User: This nanobody is designed against a heavy-metal-associated domain-containing protein from Aeromonadales.

Target: MKVRCDISGLDCPHCAAKLEGLLQKEFAGANLNFAMGSLVLDVNGDGDEEEIVAAAQKIADGFEDGISIELRD

Starting design: EVQLVESGGGLVQAGGSLRLSCAASGFTVDYTDMGWYRQAPGKQRVVVASIDPFGTINYPDSVKGRFTISRDNAKNTVYLQMNSLKPEDTAVYYCAKLSGSTGLPDHWGQGTQVTVSS

Folding the sequences together gives this model.
């Protein structure tokens, strides 16, 4: 299952790469595009997209203040 | 809101041990760079331990082998085990949430006093 998000509040591509690595620790896959402000999460099986986005937001909050992840669609 | 509450400080004899606790709220310690700092009277606040989400741990030479940082993700708590304490370890100890971008502290607890008598 792929969950497509908008992500804002990152300062640089290096910071984006660090956060992508943290997300990859928790999800089956994560692809963060800093230039586009997009995040795609791969999750095993089916699930509630809003709960998946909330889980990603918790990881972002641990990484840095001011990051916002919102479901696209 | 981010909150950090230190506890476990006190008076201990040289050679003794203390364990400090840092209860965190408003974020999850499992995904966060965390650190312990200390400040002796009239001195700058300096790092004594750090841990990242991947389990990477750092200590300055002054405490290496004596201090151990750990975390309990179920309790959302970070610990500092301090063994073989010396009078020069006397300080206020602070827990810090570190920025993932800079590695520098951006949130602090109130601090807990550790006093090591000779």
């Amino acid at each position: 299952m792929k969950v497509r998000c908008d992500i804002s509040g990152l300062d640089c591509p290096h910071c984006a790469a660090k956060l992508e690595g943290l997300l990859q620790k928790e999800f089956a896959g994560a692809n963060l595009n800093f230039a586009m402000g997009s995040l795609v999460l791969d999750v095993n099986g089916d699930g509630d997209e809003e709960e998946i986005v909330a889980a990603a937001q918790k990881i972002a909050d641990g990484f840095e203040d001011g990051i916002s992840i919102e479901l696209r669609d | 809101e981010v909150q950090l509450v230190e506890s476990g400080g006190g008076l201990v004899q040289a050679g003794g041990s203390l364990r400090l606790s840092c209860a965190a709220s408003g974020f999850t310690v499992d995904y966060t760079d965390m650190g312990w700092y200390r400040q002796a009277p009239g001195k700058q606040r300096v790092v004594v331990a750090s841990i990242d989400p991947f389990g990477t741990i750092n200590y300055p030479d002054s405490v290496k082998g004596r201090f151990t940082i750990s975390r309990d993700n179920a309790k959302n708590t970070v610990y500092l085990q301090m063994n073989s304490l010396k009078p020069e370890d006397t300080a206020v100890y602070y827990c810090a949430k570190l920025s993932g971008s800079t590695g520098l502290p951006d949130h602090w607890g109130q601090g807990t006093q550790v006093t090591v008598s000779s």

How does it sit on the target?

Advisor: All structures and outcomes here are computed predictions, untested by experiment. Numbering is sequential along each chain, with no antibody scheme.

The nanobody covers a mostly helical patch. In CDR1, D30 forms a salt bridge with target K25, Y31 lies against target E26 and I59, and T32 meets target G62. In CDR2, P53 and F54 rest on target L22. CDR3 hydrogen-bonds along target D61 to D65, and its K97 forms a salt bridge with that last aspartate.

User: What does T32F do in CDR1?

Advisor: It is predicted to impair binding, so the start remains the reference, the best design so far. Threonine fits against target G62 and hydrogen-bonds to its backbone. Phenylalanine lacks the hydroxyl and is probably too bulky, though the design has no reliable pose to confirm this.

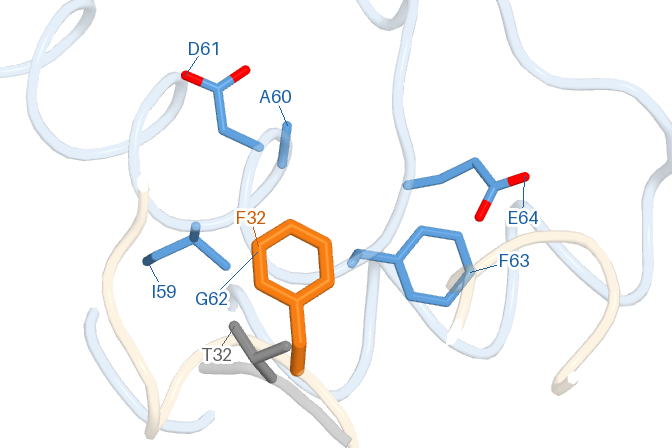
T32F overlaid on the earlier pose, with the old side chain gray, the new one orange and target I59 to E64 blue. Throughout, dashed lines are the polar contacts of just the one model drawn; the text goes by what most predictions agree on, which may be fewer bonds.

User: And S99D in CDR3?

Advisor: Predicted binding is weaker. Serine hydrogen-bonds to target E64, whereas the aspartate design cannot be placed confidently. Repulsion between the two carboxylates is a plausible cause.

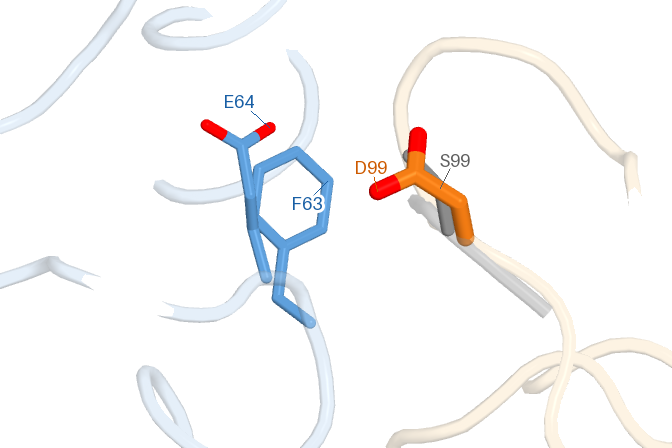
S99D beside target F63 and E64.

User: How does Y31D fare?

Advisor: It is inferior by the score. The CDR1 tyrosine lies against target E26 and I59. Aspartate gives up that broad ring and may repel E26, but its placement is uncertain.

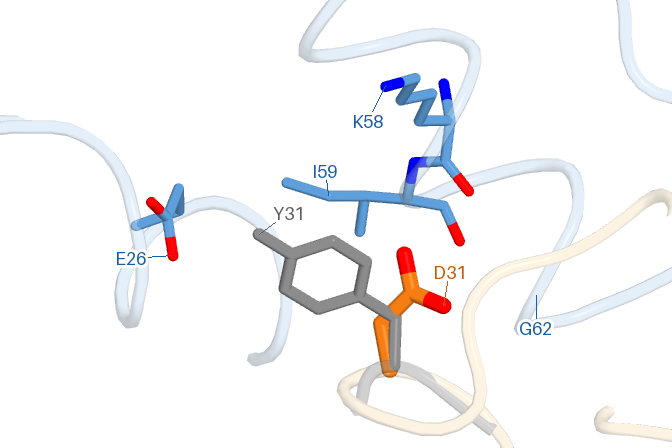
Y31D overlaid on the earlier pose, with target E26, K58, I59 and G62.

User: What about its neighbour, with D30E?

Advisor: D30E is predicted to improve binding, and this design becomes the reference. The contacts do not explain why: the salt bridge to target K25 disappears, and the longer glutamate sits near the like charge of target E26.

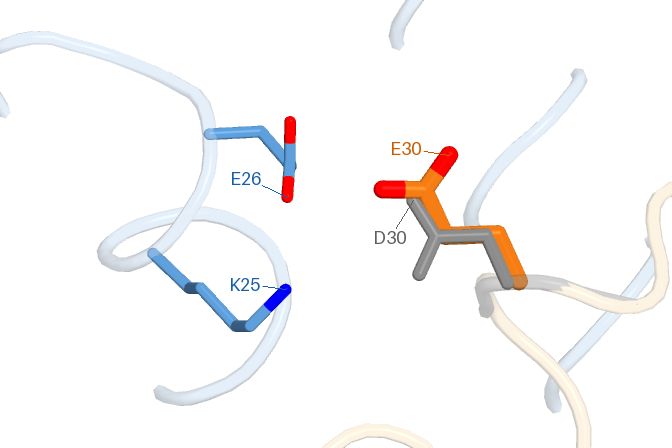
D30E with target K25 and E26.

User: With E30 in place, what does T32L do?

Advisor: Predicted binding is far weaker. Leucine cannot reproduce threonine's hydrogen bond to the backbone of target G62, and no dependable pose emerges. Even a nonaromatic side chain may be too large here.

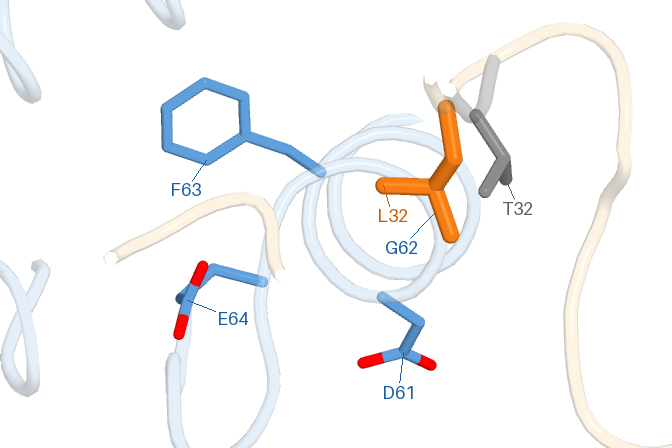
T32L overlaid on the earlier pose, near target D61 to E64.

User: And S101A in CDR3?

Advisor: It is predicted to be damaging. Alanine preserves the packing against target C15, but both the side-chain and backbone hydrogen bonds to target E64 are lost. The serine hydroxyl probably helps hold the loop against that glutamate.

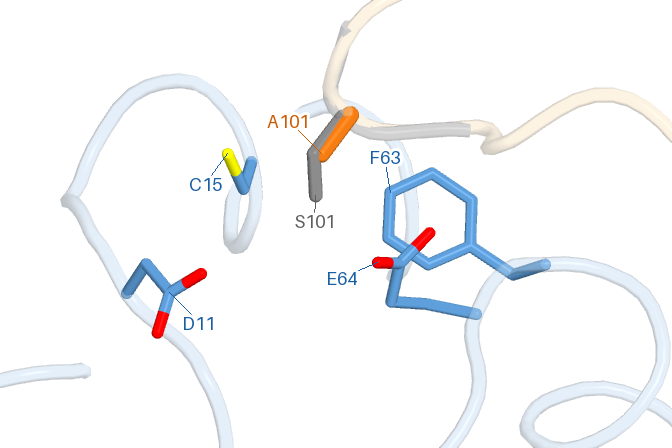
S101A among target D11, C15, F63 and E64.

User: What happens with L98R in the same loop?

Advisor: The design is superior by the score, so R98 joins E30 in the reference. Leucine and arginine both only graze target F63, while binder T28 gains contact with target K58. The benefit may be indirect, perhaps from a shifted pose or added positive charge facing an acidic target.

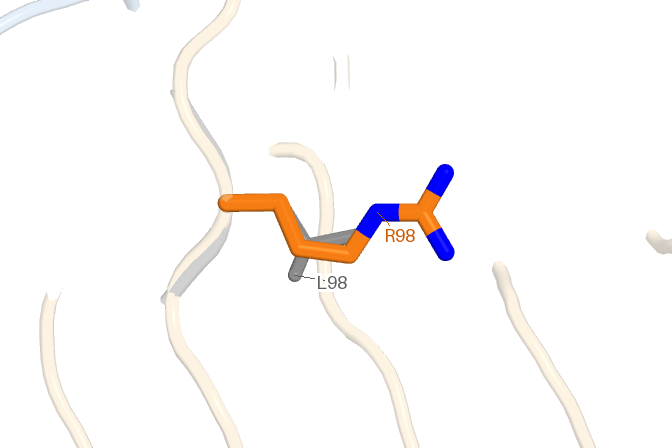
L98R, with no target residue near enough to be drawn.

User: How does T32F fare on this reference?

Advisor: It is predicted to impair binding severely. Threonine's snug, hydrogen-bonded fit at target G62 again gives way to an uncertain pose, suggesting that the retained substitutions make no room for a ring.

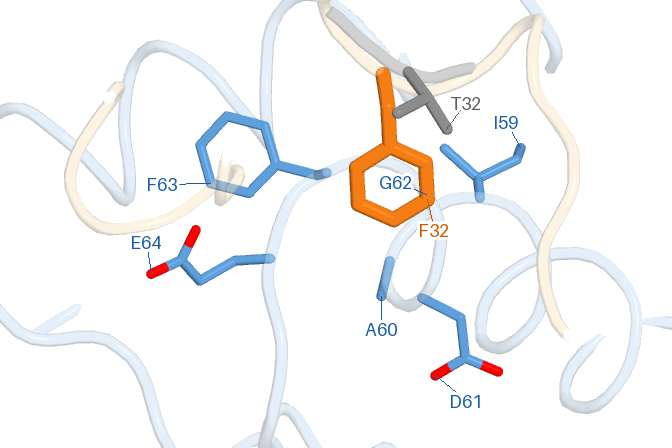
T32F overlaid on the preceding reference's pose, with target I59 to E64.

User: What about G100L in CDR3?

Advisor: It is far inferior by the score. Glycine's backbone hydrogen-bonds to target K18, F63 and E64. Leucine keeps the first two bonds and adds packing against F63, but loses the bond to E64, which also ceases to lie near binder D106. The side chain may distort the loop.

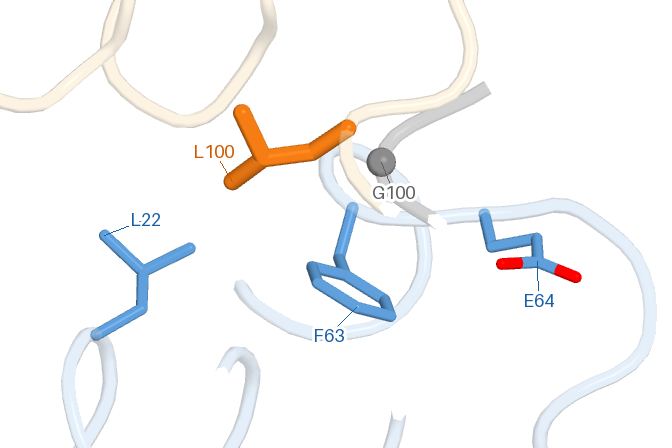
G100L with target L22, F63 and E64.

User: And D106P, further along CDR3?

Advisor: Predicted binding is much weaker. Aspartate sits near the like charges of target E64 and D65. Proline makes no lasting target contact, and binder S101 loses its packing against target C15. Proline's constrained backbone may reshape the loop, outweighing any relief from repulsion.

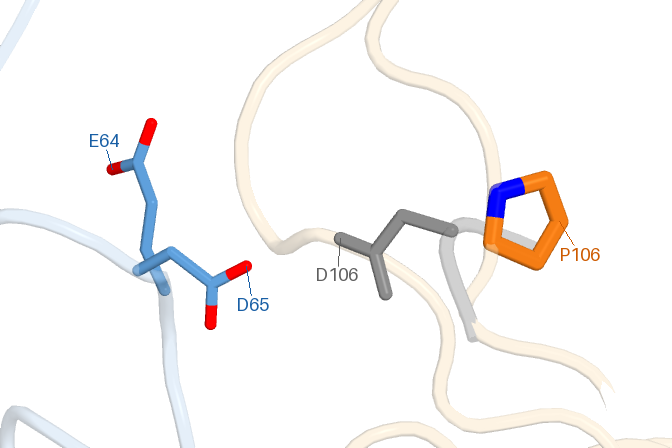
D106P with target E64 and D65.

User: What does G100A do?

Advisor: It is predicted to be highly damaging. Alanine retains the backbone bonds to target F63 and E64 and rests against F63, but loses the bond to target K18. Since alanine and leucine lose different bonds, the shared problem may be that the loop needs glycine's small size or backbone freedom.

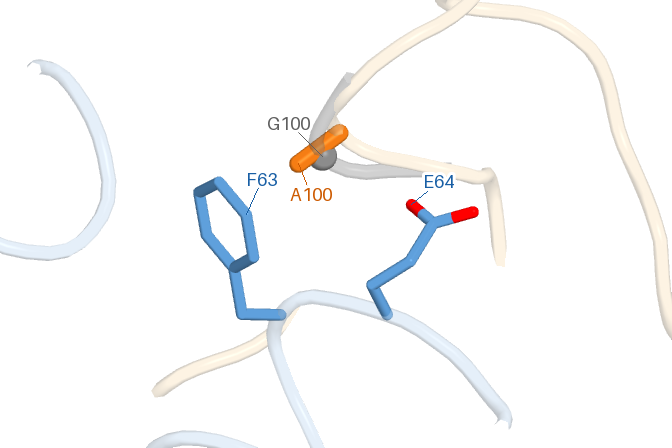
G100A beside target F63 and E64.

User: How about P53L in CDR2?

Advisor: This substitution is predicted to impair binding greatly. Proline rests on target L22, and with leucine the complex has no trustworthy pose. Hydrophobicity alone seems insufficient, and the compact ring may also set the loop's shape.

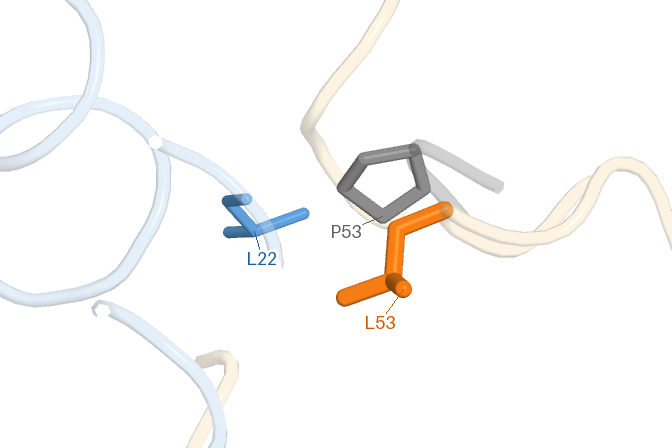
P53L overlaid on the earlier pose, beside target L22.

User: What is the outcome for D106K?

Advisor: Predicted binding is stronger, and the reference now carries E30, R98 and K106. Lysine has no persistent target contact, but it replaces a negative charge near target E64 and D65. Binder K97 gains a hydrogen bond to the backbone of target D61, while binder G100 loses its bond to target K18. The likely benefit is a better charge match without proline's constraint.

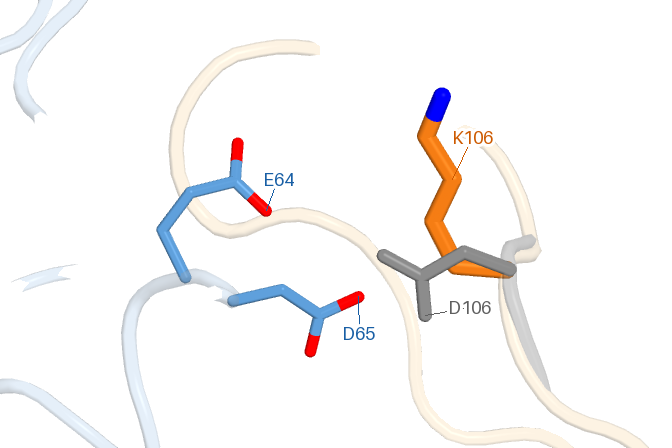
D106K with target E64 and D65.

User: And Y31N in CDR1?

Advisor: By the score, it is far inferior. In the reference, tyrosine spreads across target E26, K58 and I59. Asparagine trades that packing for a hydrogen bond to target K25, apparently poor compensation for the ring.

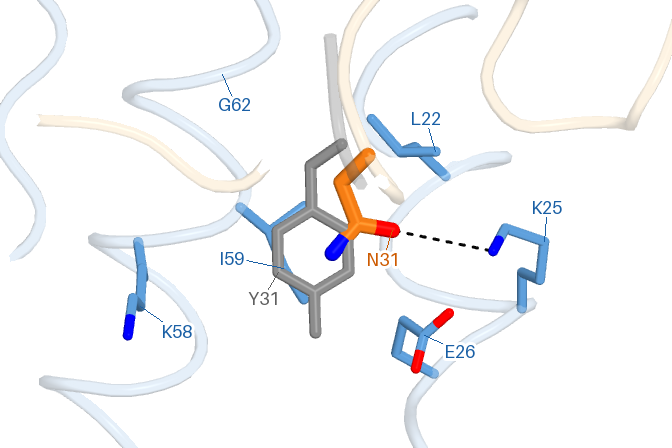
Y31N among target L22, K25, E26, K58, I59 and G62.

User: What does T32Y do?

Advisor: Predicted binding is much weaker, with no convincing pose. Tyrosine has a hydroxyl, but at the far end of a ring it probably cannot mimic threonine's bond to target G62. Excess bulk would account for phenylalanine, leucine and tyrosine alike.

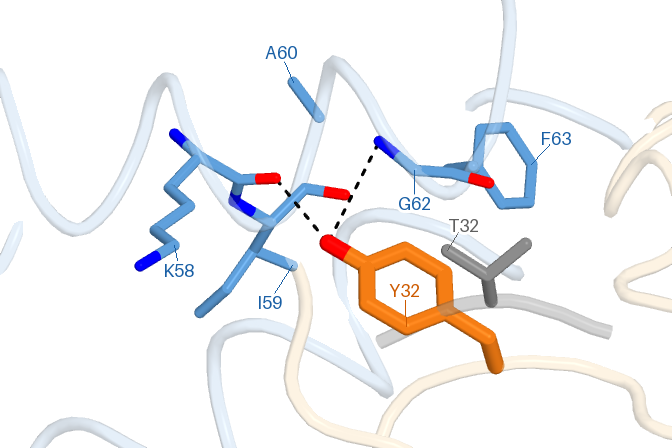
T32Y overlaid on the earlier pose, with target K58, I59, A60, G62 and F63.

User: And S99R in CDR3?

Advisor: It is predicted to impair binding, so the reference stands. Arginine replaces serine's hydrogen bond to target E64 with a salt bridge, and binder G100 regains its bond to target K18. Binder S101, however, switches its backbone bond from target K18 to E64 and loses contact with target C15. With both charges disfavored, serine's small, neutral side chain may simply fit the loop better.

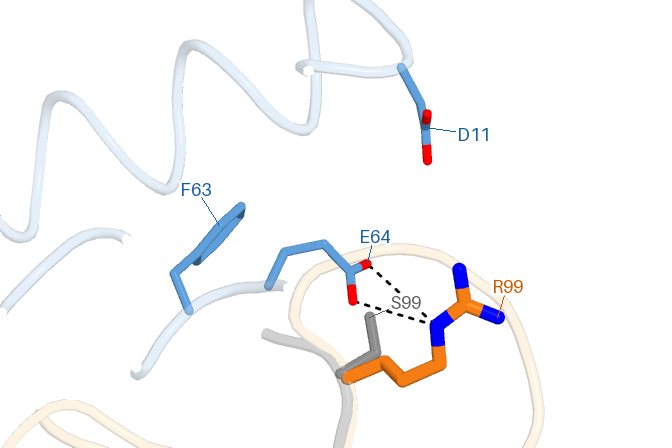
S99R near target D11, F63 and E64.

User: Which design is best overall?

Advisor: The one combining D30E, L98R and D106K, whose predicted binding is far stronger than the start's and whose interface is modelled with confidence.

Its sequence is: EVQLVESGGGLVQAGGSLRLSCAASGFTVEYTDMGWYRQAPGKQRVVVASIDPFGTINYPDSVKGRFTISRDNAKNTVYLQMNSLKPEDTAVYYCAKRSGSTGLPKHWGQGTQVTVSS

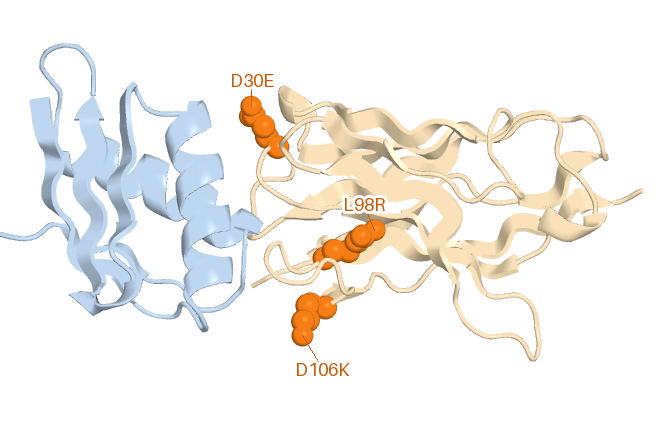
The whole final complex, with the target pale blue, the binder pale orange and the side chains changed by D30E, L98R and D106K as orange spheres.

User: What does this target want from a binder?

Advisor: Against the helices, the predictions favor a broad aromatic at binder position 31, a small hydrogen-bonding threonine at 32 facing target G62, and proline at 53 on target L22. In CDR3 they favor serine, glycine and serine at 99 to 101, bonding to target K18, F63 and E64. Binder F54, K97 and H107 also carry contacts, though no substitution tests them.

Around that core, the predictions prefer arginine at binder position 98 and lysine at 106, plausibly suiting the acidic target loop, and glutamate at 30 for unclear reasons. They disfavor bulk at 32, small polar replacements at 31, leucine at 53, either charge at 99, a side chain at 100, loss of the hydroxyl at 101 and proline at 106.